The target is a tautomerase family protein from Methanoculleus.

Target sequence: MPLVKIEIRMGKPVEYRRSMIESVRRAFIEALQTPEAALWIRVCERKEENFPLPPGRSDDAILIEVSLMPGRTAEKKEALFRAIVGNLGRSPGIRPEDLCIVLYEPPVENWAERGERFAAPPG

Starting minibinder: NPYDELIDELERIREALSDLLGKVFNDPSLDPDVKKELTKRIIRAHGRAFKLQEAVKDEKEEFERRQ

Structure prediction before any mutation:
Amino acid sequence: MPLVKIEIRMGKPVEYRRSMIESVRRAFIEALQTPEAALWIRVCERKEENFPLPPGRSDDAILIEVSLMPGRTAEKKEALFRAIVGNLGRSPGIRPEDLCIVLYEPPVENWAERGERFAAPPG
Amino acid sequence: NPYDELIDELERIREALSDLLGKVFNDPSLDPDVKKELTKRIIRAHGRAFKLQEAVKDEKEEFERRQ
């Protein structure tokens, strides 16, 4: 299940945030053929003082953190990055200069779903 | 409280700008270049309304400290 956290400065319109979520959702479907129900995308708004901007970035700066299970090829990951950049550029209109994407691939044993860990019997 | 009234009006303005943005996003008849420019300007206008709302909230806090 891909987990996506989109971090932005506070104050963007509701429809802007909705468009961001939709554009990222479509990028996963297009690039990785991810089932729609398998995505968990969330937008986290930060107060301006808690989200300083590196030089060259605007108030539209976005940090996207993606967690995926391991095993995808470099080509698939590149396709995902291009789809995210392209889709966000179309709607809500994010410049590539404002976008930073980090991909994490935690080992399979570091995932727990439905709120439970698998526990093996002592052996 | 006059600060609360200003904050509420600014919230209404921000909601209206967000609604307009949604209409532009969803209008298939708009030329893509016009759509891009309109969305950019609407997002900017919303941002200015947000900044003004934040300034009014700061003034309210300052007023309350002086009480």

All structures and binding effects described here are computed predictions, not measurements.

With the starting binder as the template, what do the mutations Arg14→Ile and Ser18→Asp do?

Result: The variant is predicted to bind far worse and has no reliable pose. In the template's first helix, Arg14 only grazes target Gly11, while Ser18 rests on target Pro13 and hydrogen-bonds to the backbone of Val14 and Glu15. Aspartate may be unwelcome so near the acidic Glu15.

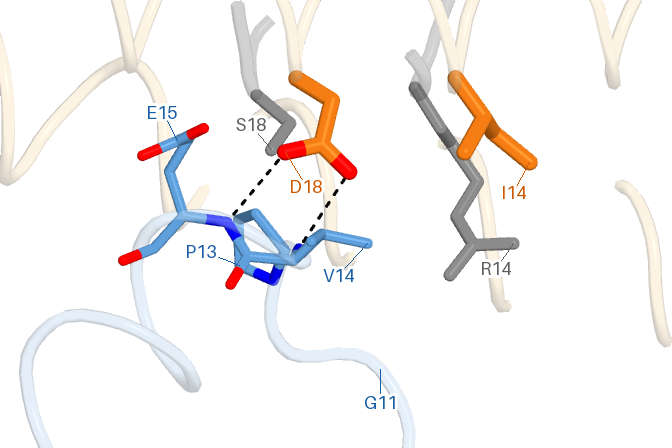
Ser18→Asp and Arg14→Ile beside target Gly11, Pro13, Val14 and Glu15, with old side chains gray, new ones orange and target residues blue. These views use one predicted model apiece and draw its polar contacts as dashes; only those that persist from model to model count as bonds in the text.

How does the binder respond to Leu21→Met with Ile43→Val?

Result: It is predicted to bind worse. Met21, in the first helix, keeps leucine's contacts with target Pro13 and Tyr16 but loses Glu15. Val43, in the second, adds target Lys12 and Pro13 to isoleucine's contact with Tyr16. The flexible methionine may be the liability, though neither mutation is isolated.

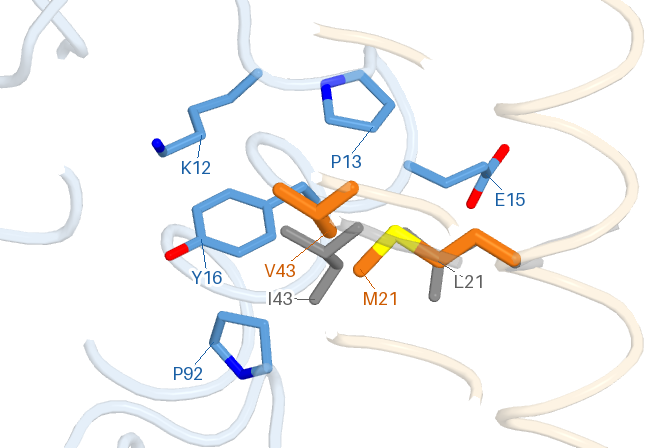
Leu21→Met and Ile43→Val with target Lys12, Pro13, Glu15 and Tyr16.

What follows from Ser18→Phe, Phe25→Thr and Ile43→Met?

Result: Predicted binding is far worse, and the binder cannot be placed with confidence. Phenylalanine lacks the hydroxyl that Ser18 offers the target backbone. Threonine probably cannot cover target Ser19 and Pro92 as the ring of Phe25 does.

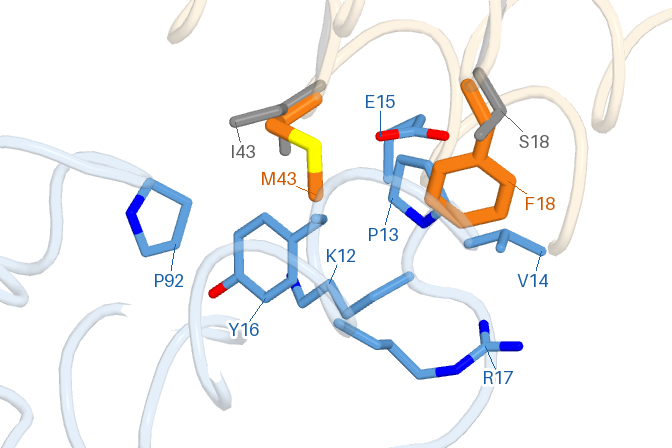
Ser18→Phe and Ile43→Met laid onto the template's pose, near target Pro13, Val14, Glu15 and Tyr16.

What if the binder carries Gly22→Phe, Phe25→Val and His46→Gln?

Result: This variant is predicted to bind far worse, with its position uncertain. The template's His46, in the second helix, hydrogen-bonds to the backbone of target Gly11 and lies against Lys12 and Pro13, a fit glutamine may not reproduce. A ring replacing Gly22 could also crowd target Glu15.

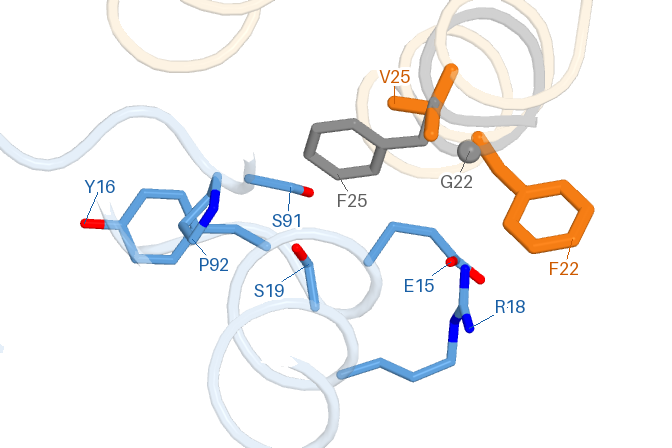
Phe25→Val and Gly22→Phe on the template's pose, near target Glu15, Tyr16, Ser19 and Pro92.

How do Asn26→Asp and Phe50→Ser affect the binder?

Result: The pair is predicted to make binding worse. Binder position 26 has no lasting contact either way, but Ser50 gives up phenylalanine's packing against target Met10 and Gly11, the likelier cause.

Elsewhere, binder His46 loses its hydrogen bond, Ser18 and Leu21 stop packing against target Pro13 and Glu15 respectively, and binder Asp19 nears the like-charged Glu15. New contacts from binder Phe25 to target Tyr16 and binder Ile43 to target Pro13 apparently do not compensate.

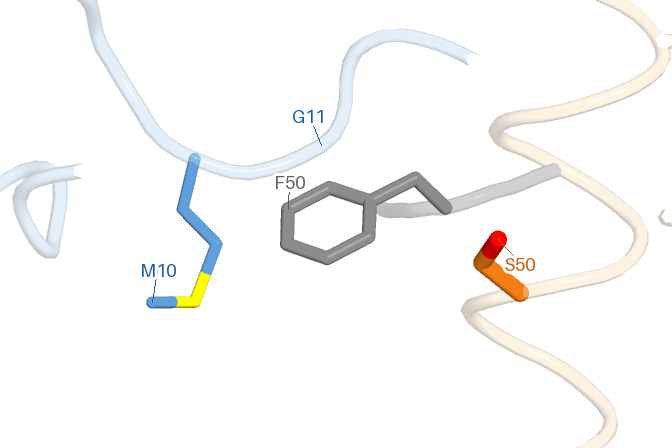
Phe50→Ser beside target Met10 and Gly11.

What is the effect of Leu21→Gln with Gly22→Glu?

Result: The binder is predicted to bind far worse, and no dependable complex emerges. Glutamine puts a polar amide where leucine meets target Pro13, Glu15 and Tyr16. The new Glu22 may also repel target Glu15.

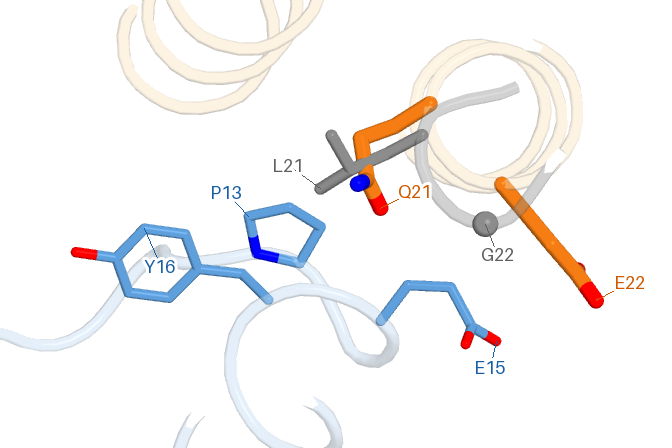
Leu21→Gln and Gly22→Glu with target Pro13, Glu15 and Tyr16.

How does a variant with His46→Ile and Lys51→Val fare?

Result: It is predicted to bind far worse, with no clear pose. Both mutations remove polar groups from the second helix. Isoleucine's side chain cannot hydrogen-bond to target Gly11, and valine cannot keep lysine's salt bridge with target Glu48. Either loss could contribute.

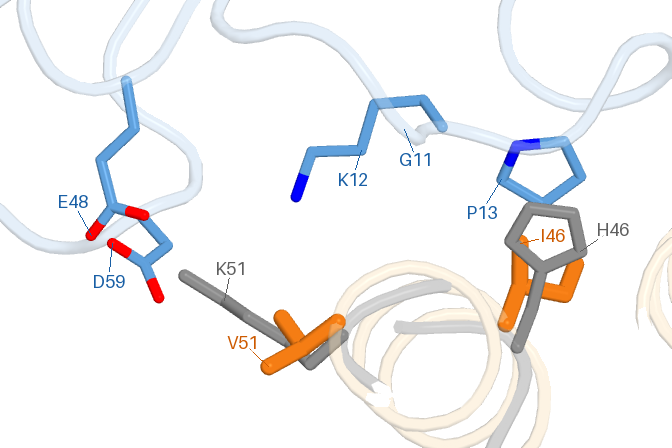
His46→Ile and Lys51→Val on the template's pose, near target Gly11, Lys12, Pro13 and Glu48.

What happens with Leu21→His, Phe50→Ile and Lys51→His?

Result: Far worse binding is predicted, and the new contacts are uncertain. The mutations may disturb three sites at once: packing around target Pro13 and Tyr16, coverage of Met10 and Gly11, and the salt bridge to Glu48.

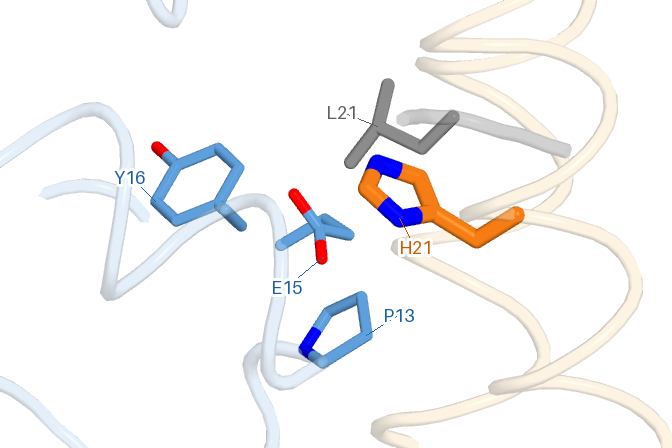
Leu21→His beside target Pro13, Glu15 and Tyr16.

What do Ser18→Glu and Lys51→Leu do together?

Result: The variant is predicted to bind far worse and finds no settled position. A long acidic side chain replaces the small serine next to target Glu15, plausibly causing repulsion, while leucine offers no charge to target Glu48.

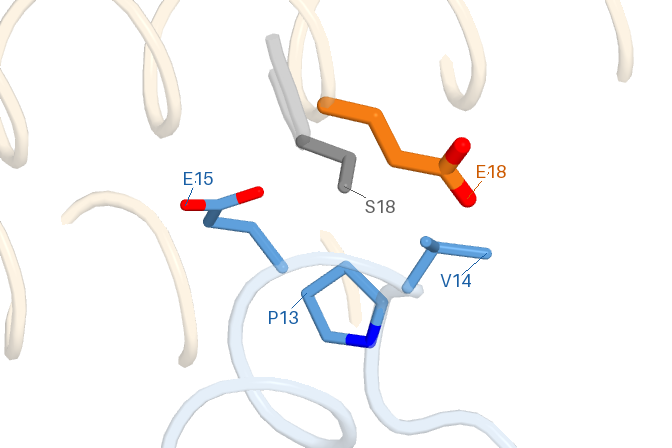
Ser18→Glu with target Pro13, Val14 and Glu15.

How does Arg14→Ser with Phe50→Ser compare with the template?

Result: Binding is predicted to be far worse, without a trustworthy pose. The ring covering target Met10 and Gly11 is again removed. The drop exceeds that of the earlier Ser50 variant, which Arg14's faint contact with target Gly11 does not readily explain.

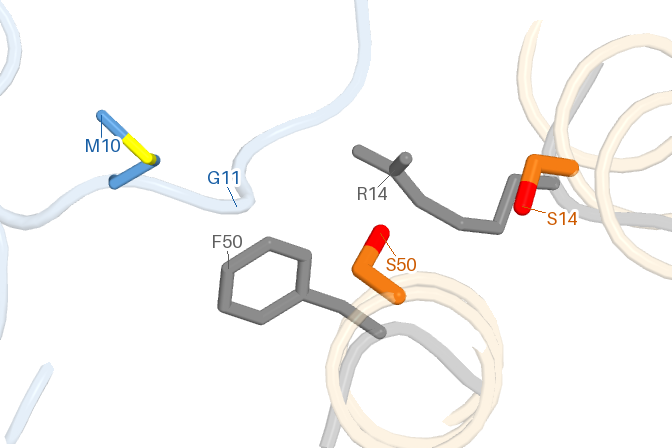
Phe50→Ser and Arg14→Ser near target Met10 and Gly11.

What comes of Phe25→Tyr and Ile43→Trp?

Result: This binder is predicted to bind far worse, and its placement is unresolved. Tryptophan may be too bulky for isoleucine's spot against target Tyr16, and tyrosine adds a hydroxyl that may lack a partner near target Pro92.

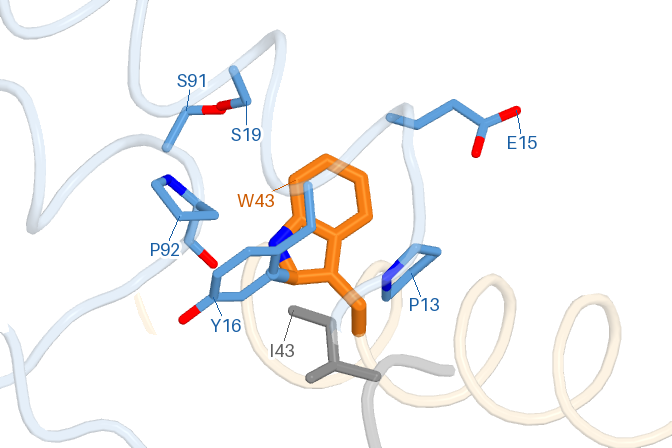
Ile43→Trp with target Pro13, Tyr16, Ser19 and Pro92.

What about Leu21→Asn combined with Gly22→Lys?

Result: The combination is predicted to bind far worse, yielding no reliable structure. Lysine could in principle pair with target Glu15, but any benefit seems outweighed, perhaps because asparagine cannot replace leucine's nonpolar packing against target Pro13 and Tyr16.

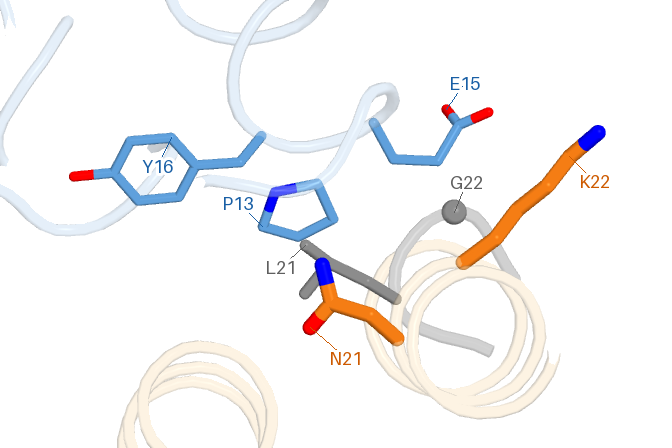
Leu21→Asn and Gly22→Lys beside target Pro13, Glu15 and Tyr16.

How do Phe25→Ser, Asn26→Trp and Lys51→Gly change things?

Result: The variant is predicted to bind far worse, and its pose is in doubt. It sheds the ring against target Ser19 and Pro92 and the charge facing target Glu48. Glycine may also loosen the second helix, while tryptophan occupies a position with no stable contact in the template.

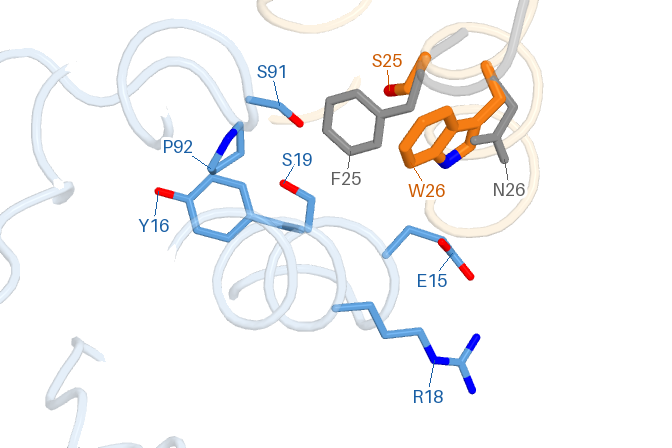
Phe25→Ser and Asn26→Trp near target Glu15, Arg18, Ser19 and Pro92.

What do Leu21→Ile, Ile43→Val and Lys51→Met produce?

Result: Predicted binding is far worse, with no convincing placement. Isoleucine branches closer to the backbone than leucine and may fit target Pro13 and Tyr16 poorly. The removal of the charge facing target Glu48 is another possible cause.

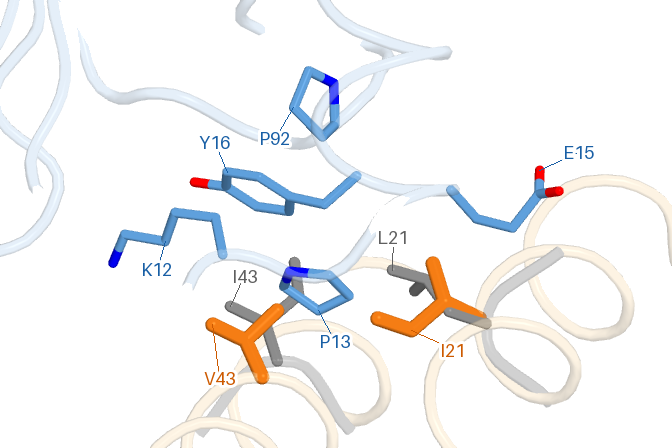
Leu21→Ile and Ile43→Val with target Lys12, Pro13, Glu15 and Tyr16.

How does the binder fare with Leu21→Lys and Phe50→Val?

Result: It is predicted to bind far worse and cannot be positioned reliably. Lysine brings a charge to the rings of target Pro13 and Tyr16, and valine is probably too short to cover target Met10 and Gly11.

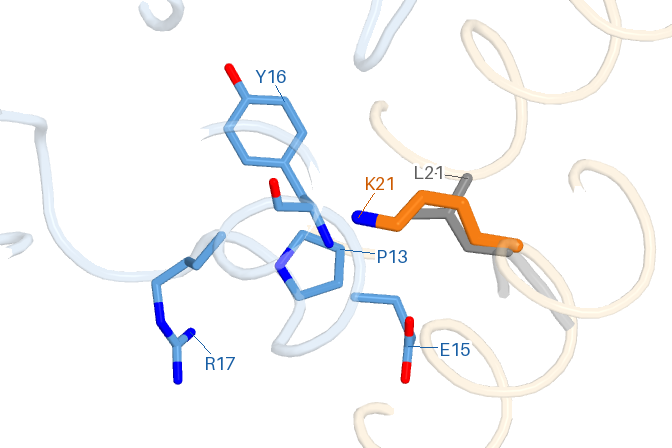
Leu21→Lys on the template's pose, near target Pro13, Glu15 and Tyr16.

What is the outcome of Gly22→Phe, Ile43→Glu and His46→Asn?

Result: Far worse binding is predicted, leaving the interface undefined. Glutamate may be costly to bury against target Tyr16, asparagine may fall short of target Gly11, and phenylalanine could crowd target Glu15.

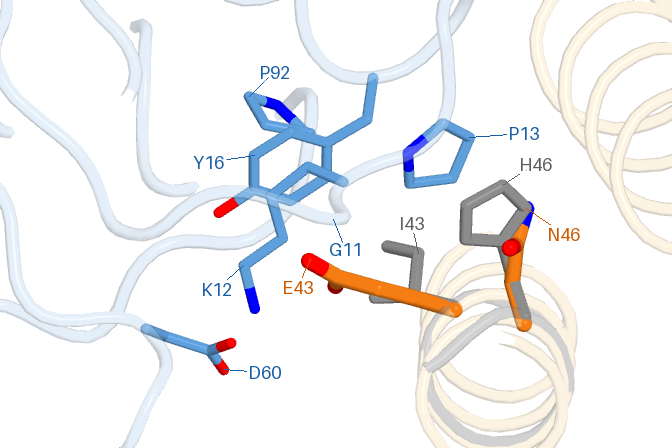
Ile43→Glu and His46→Asn on the template's pose, near target Gly11, Lys12, Pro13 and Tyr16.

What if Phe25→Met accompanies His46→Trp?

Result: The variant is predicted to bind far worse, with no dependable pose. Methionine keeps binder position 25 nonpolar. Tryptophan can donate a hydrogen bond, but may not fit histidine's place beside target Gly11, Lys12 and Pro13.

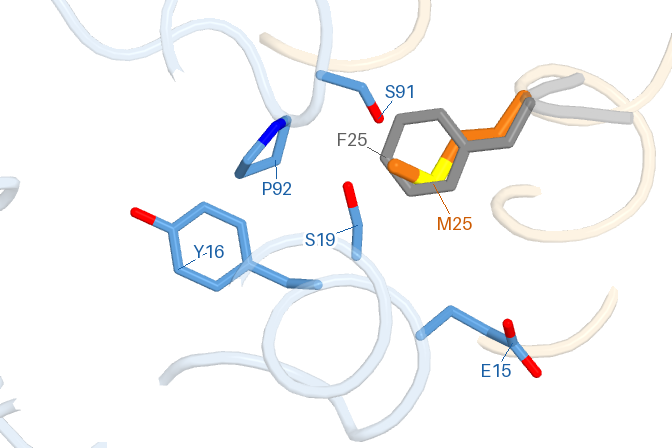
Phe25→Met beside target Tyr16, Ser19 and Pro92.

How does the binder respond to Phe25→Leu with Ile43→Val?

Result: It is predicted to bind better and becomes the template, carrying both mutations forward. Leu25 keeps target Pro92 but lets go of Ser19, and binder Leu21 loses target Glu15. Val43 touches target Lys12 and Pro13 as well as Tyr16.

Smaller nonpolar side chains may let the helices settle closer to this target loop. Val43 also appears in two variants predicted to bind worse, both lacking Leu21, so it is no guarantee of a gain, and neither mutation can take sole credit.

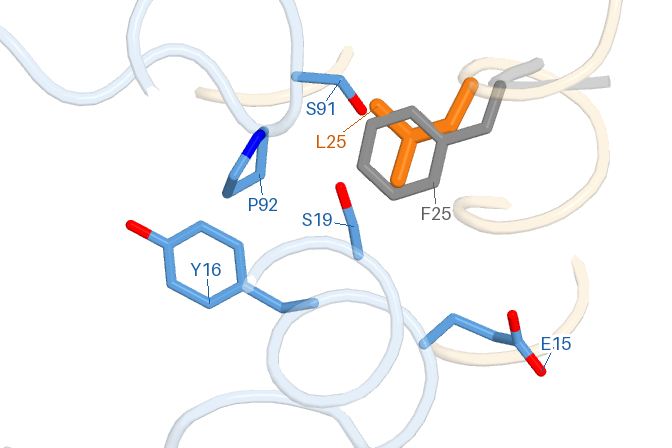
Phe25→Leu beside target Tyr16, Ser19 and Pro92.

On this template, what do Glu5→Pro, Ala16→Glu and Ser18→Asn do?

Result: The variant is predicted to bind better, and all three mutations are kept. Asn18 retains serine's contact with target Pro13 and its hydrogen bonds to the backbone of Val14 and Glu15, and now also nestles against those two residues. Binder Leu21 regains target Glu15, while binder His46 loses target Lys12.

The slightly longer, neutral amide is a plausible source of the gain. Binder positions 5 and 16 make no lasting contact before or after, though indirect effects remain possible.

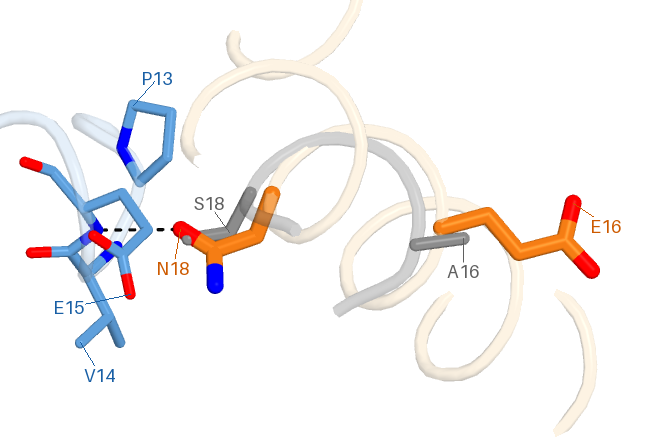
Ser18→Asn and Ala16→Glu with target Pro13, Val14 and Glu15.

The best design carries Glu5→Pro, Ala16→Glu, Ser18→Asn, Phe25→Leu and Ile43→Val. It is predicted to bind far better than the starting binder, and its interface is modelled with confidence.

Final sequence: NPYDPLIDELERIREELNDLLGKVLNDPSLDPDVKKELTKRIVRAHGRAFKLQEAVKDEKEEFERRQ

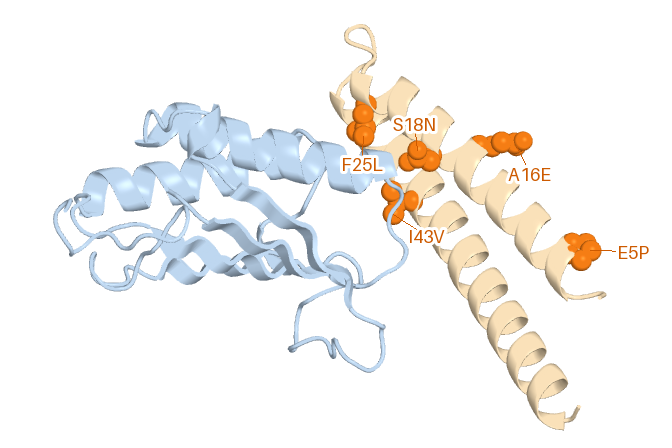
The final complex, with the target pale blue, the binder pale orange and side chains that differ from the start as orange spheres.

The predictions favor a binder that grips the target from Met10 to Tyr16, where a loop enters a helix. On the binder's first helix, they favor a compact, neutral hydrogen-bonding residue at position 18, such as asparagine, for the backbone of target Val14 and Glu15. Position 21 suits leucine, against target Pro13, Glu15 and Tyr16.

On the second helix, they favor a small nonpolar residue such as valine at 43, against target Lys12, Pro13 and Tyr16. Histidine at 46 supplies the hydrogen bond to target Gly11, and phenylalanine at 50 covers target Met10 and Gly11. Binder Leu25 and Lys51 are reasonable to keep, although neither is among the final design's main contacts.

The predictions disfavor binders with acidic or bulky residues at 18, polar residues at 21, larger replacements for Gly22, tryptophan or glutamate at 43, or substitutions of His46 or Phe50. Because every variant combines mutations, these preferences for individual positions remain inferences.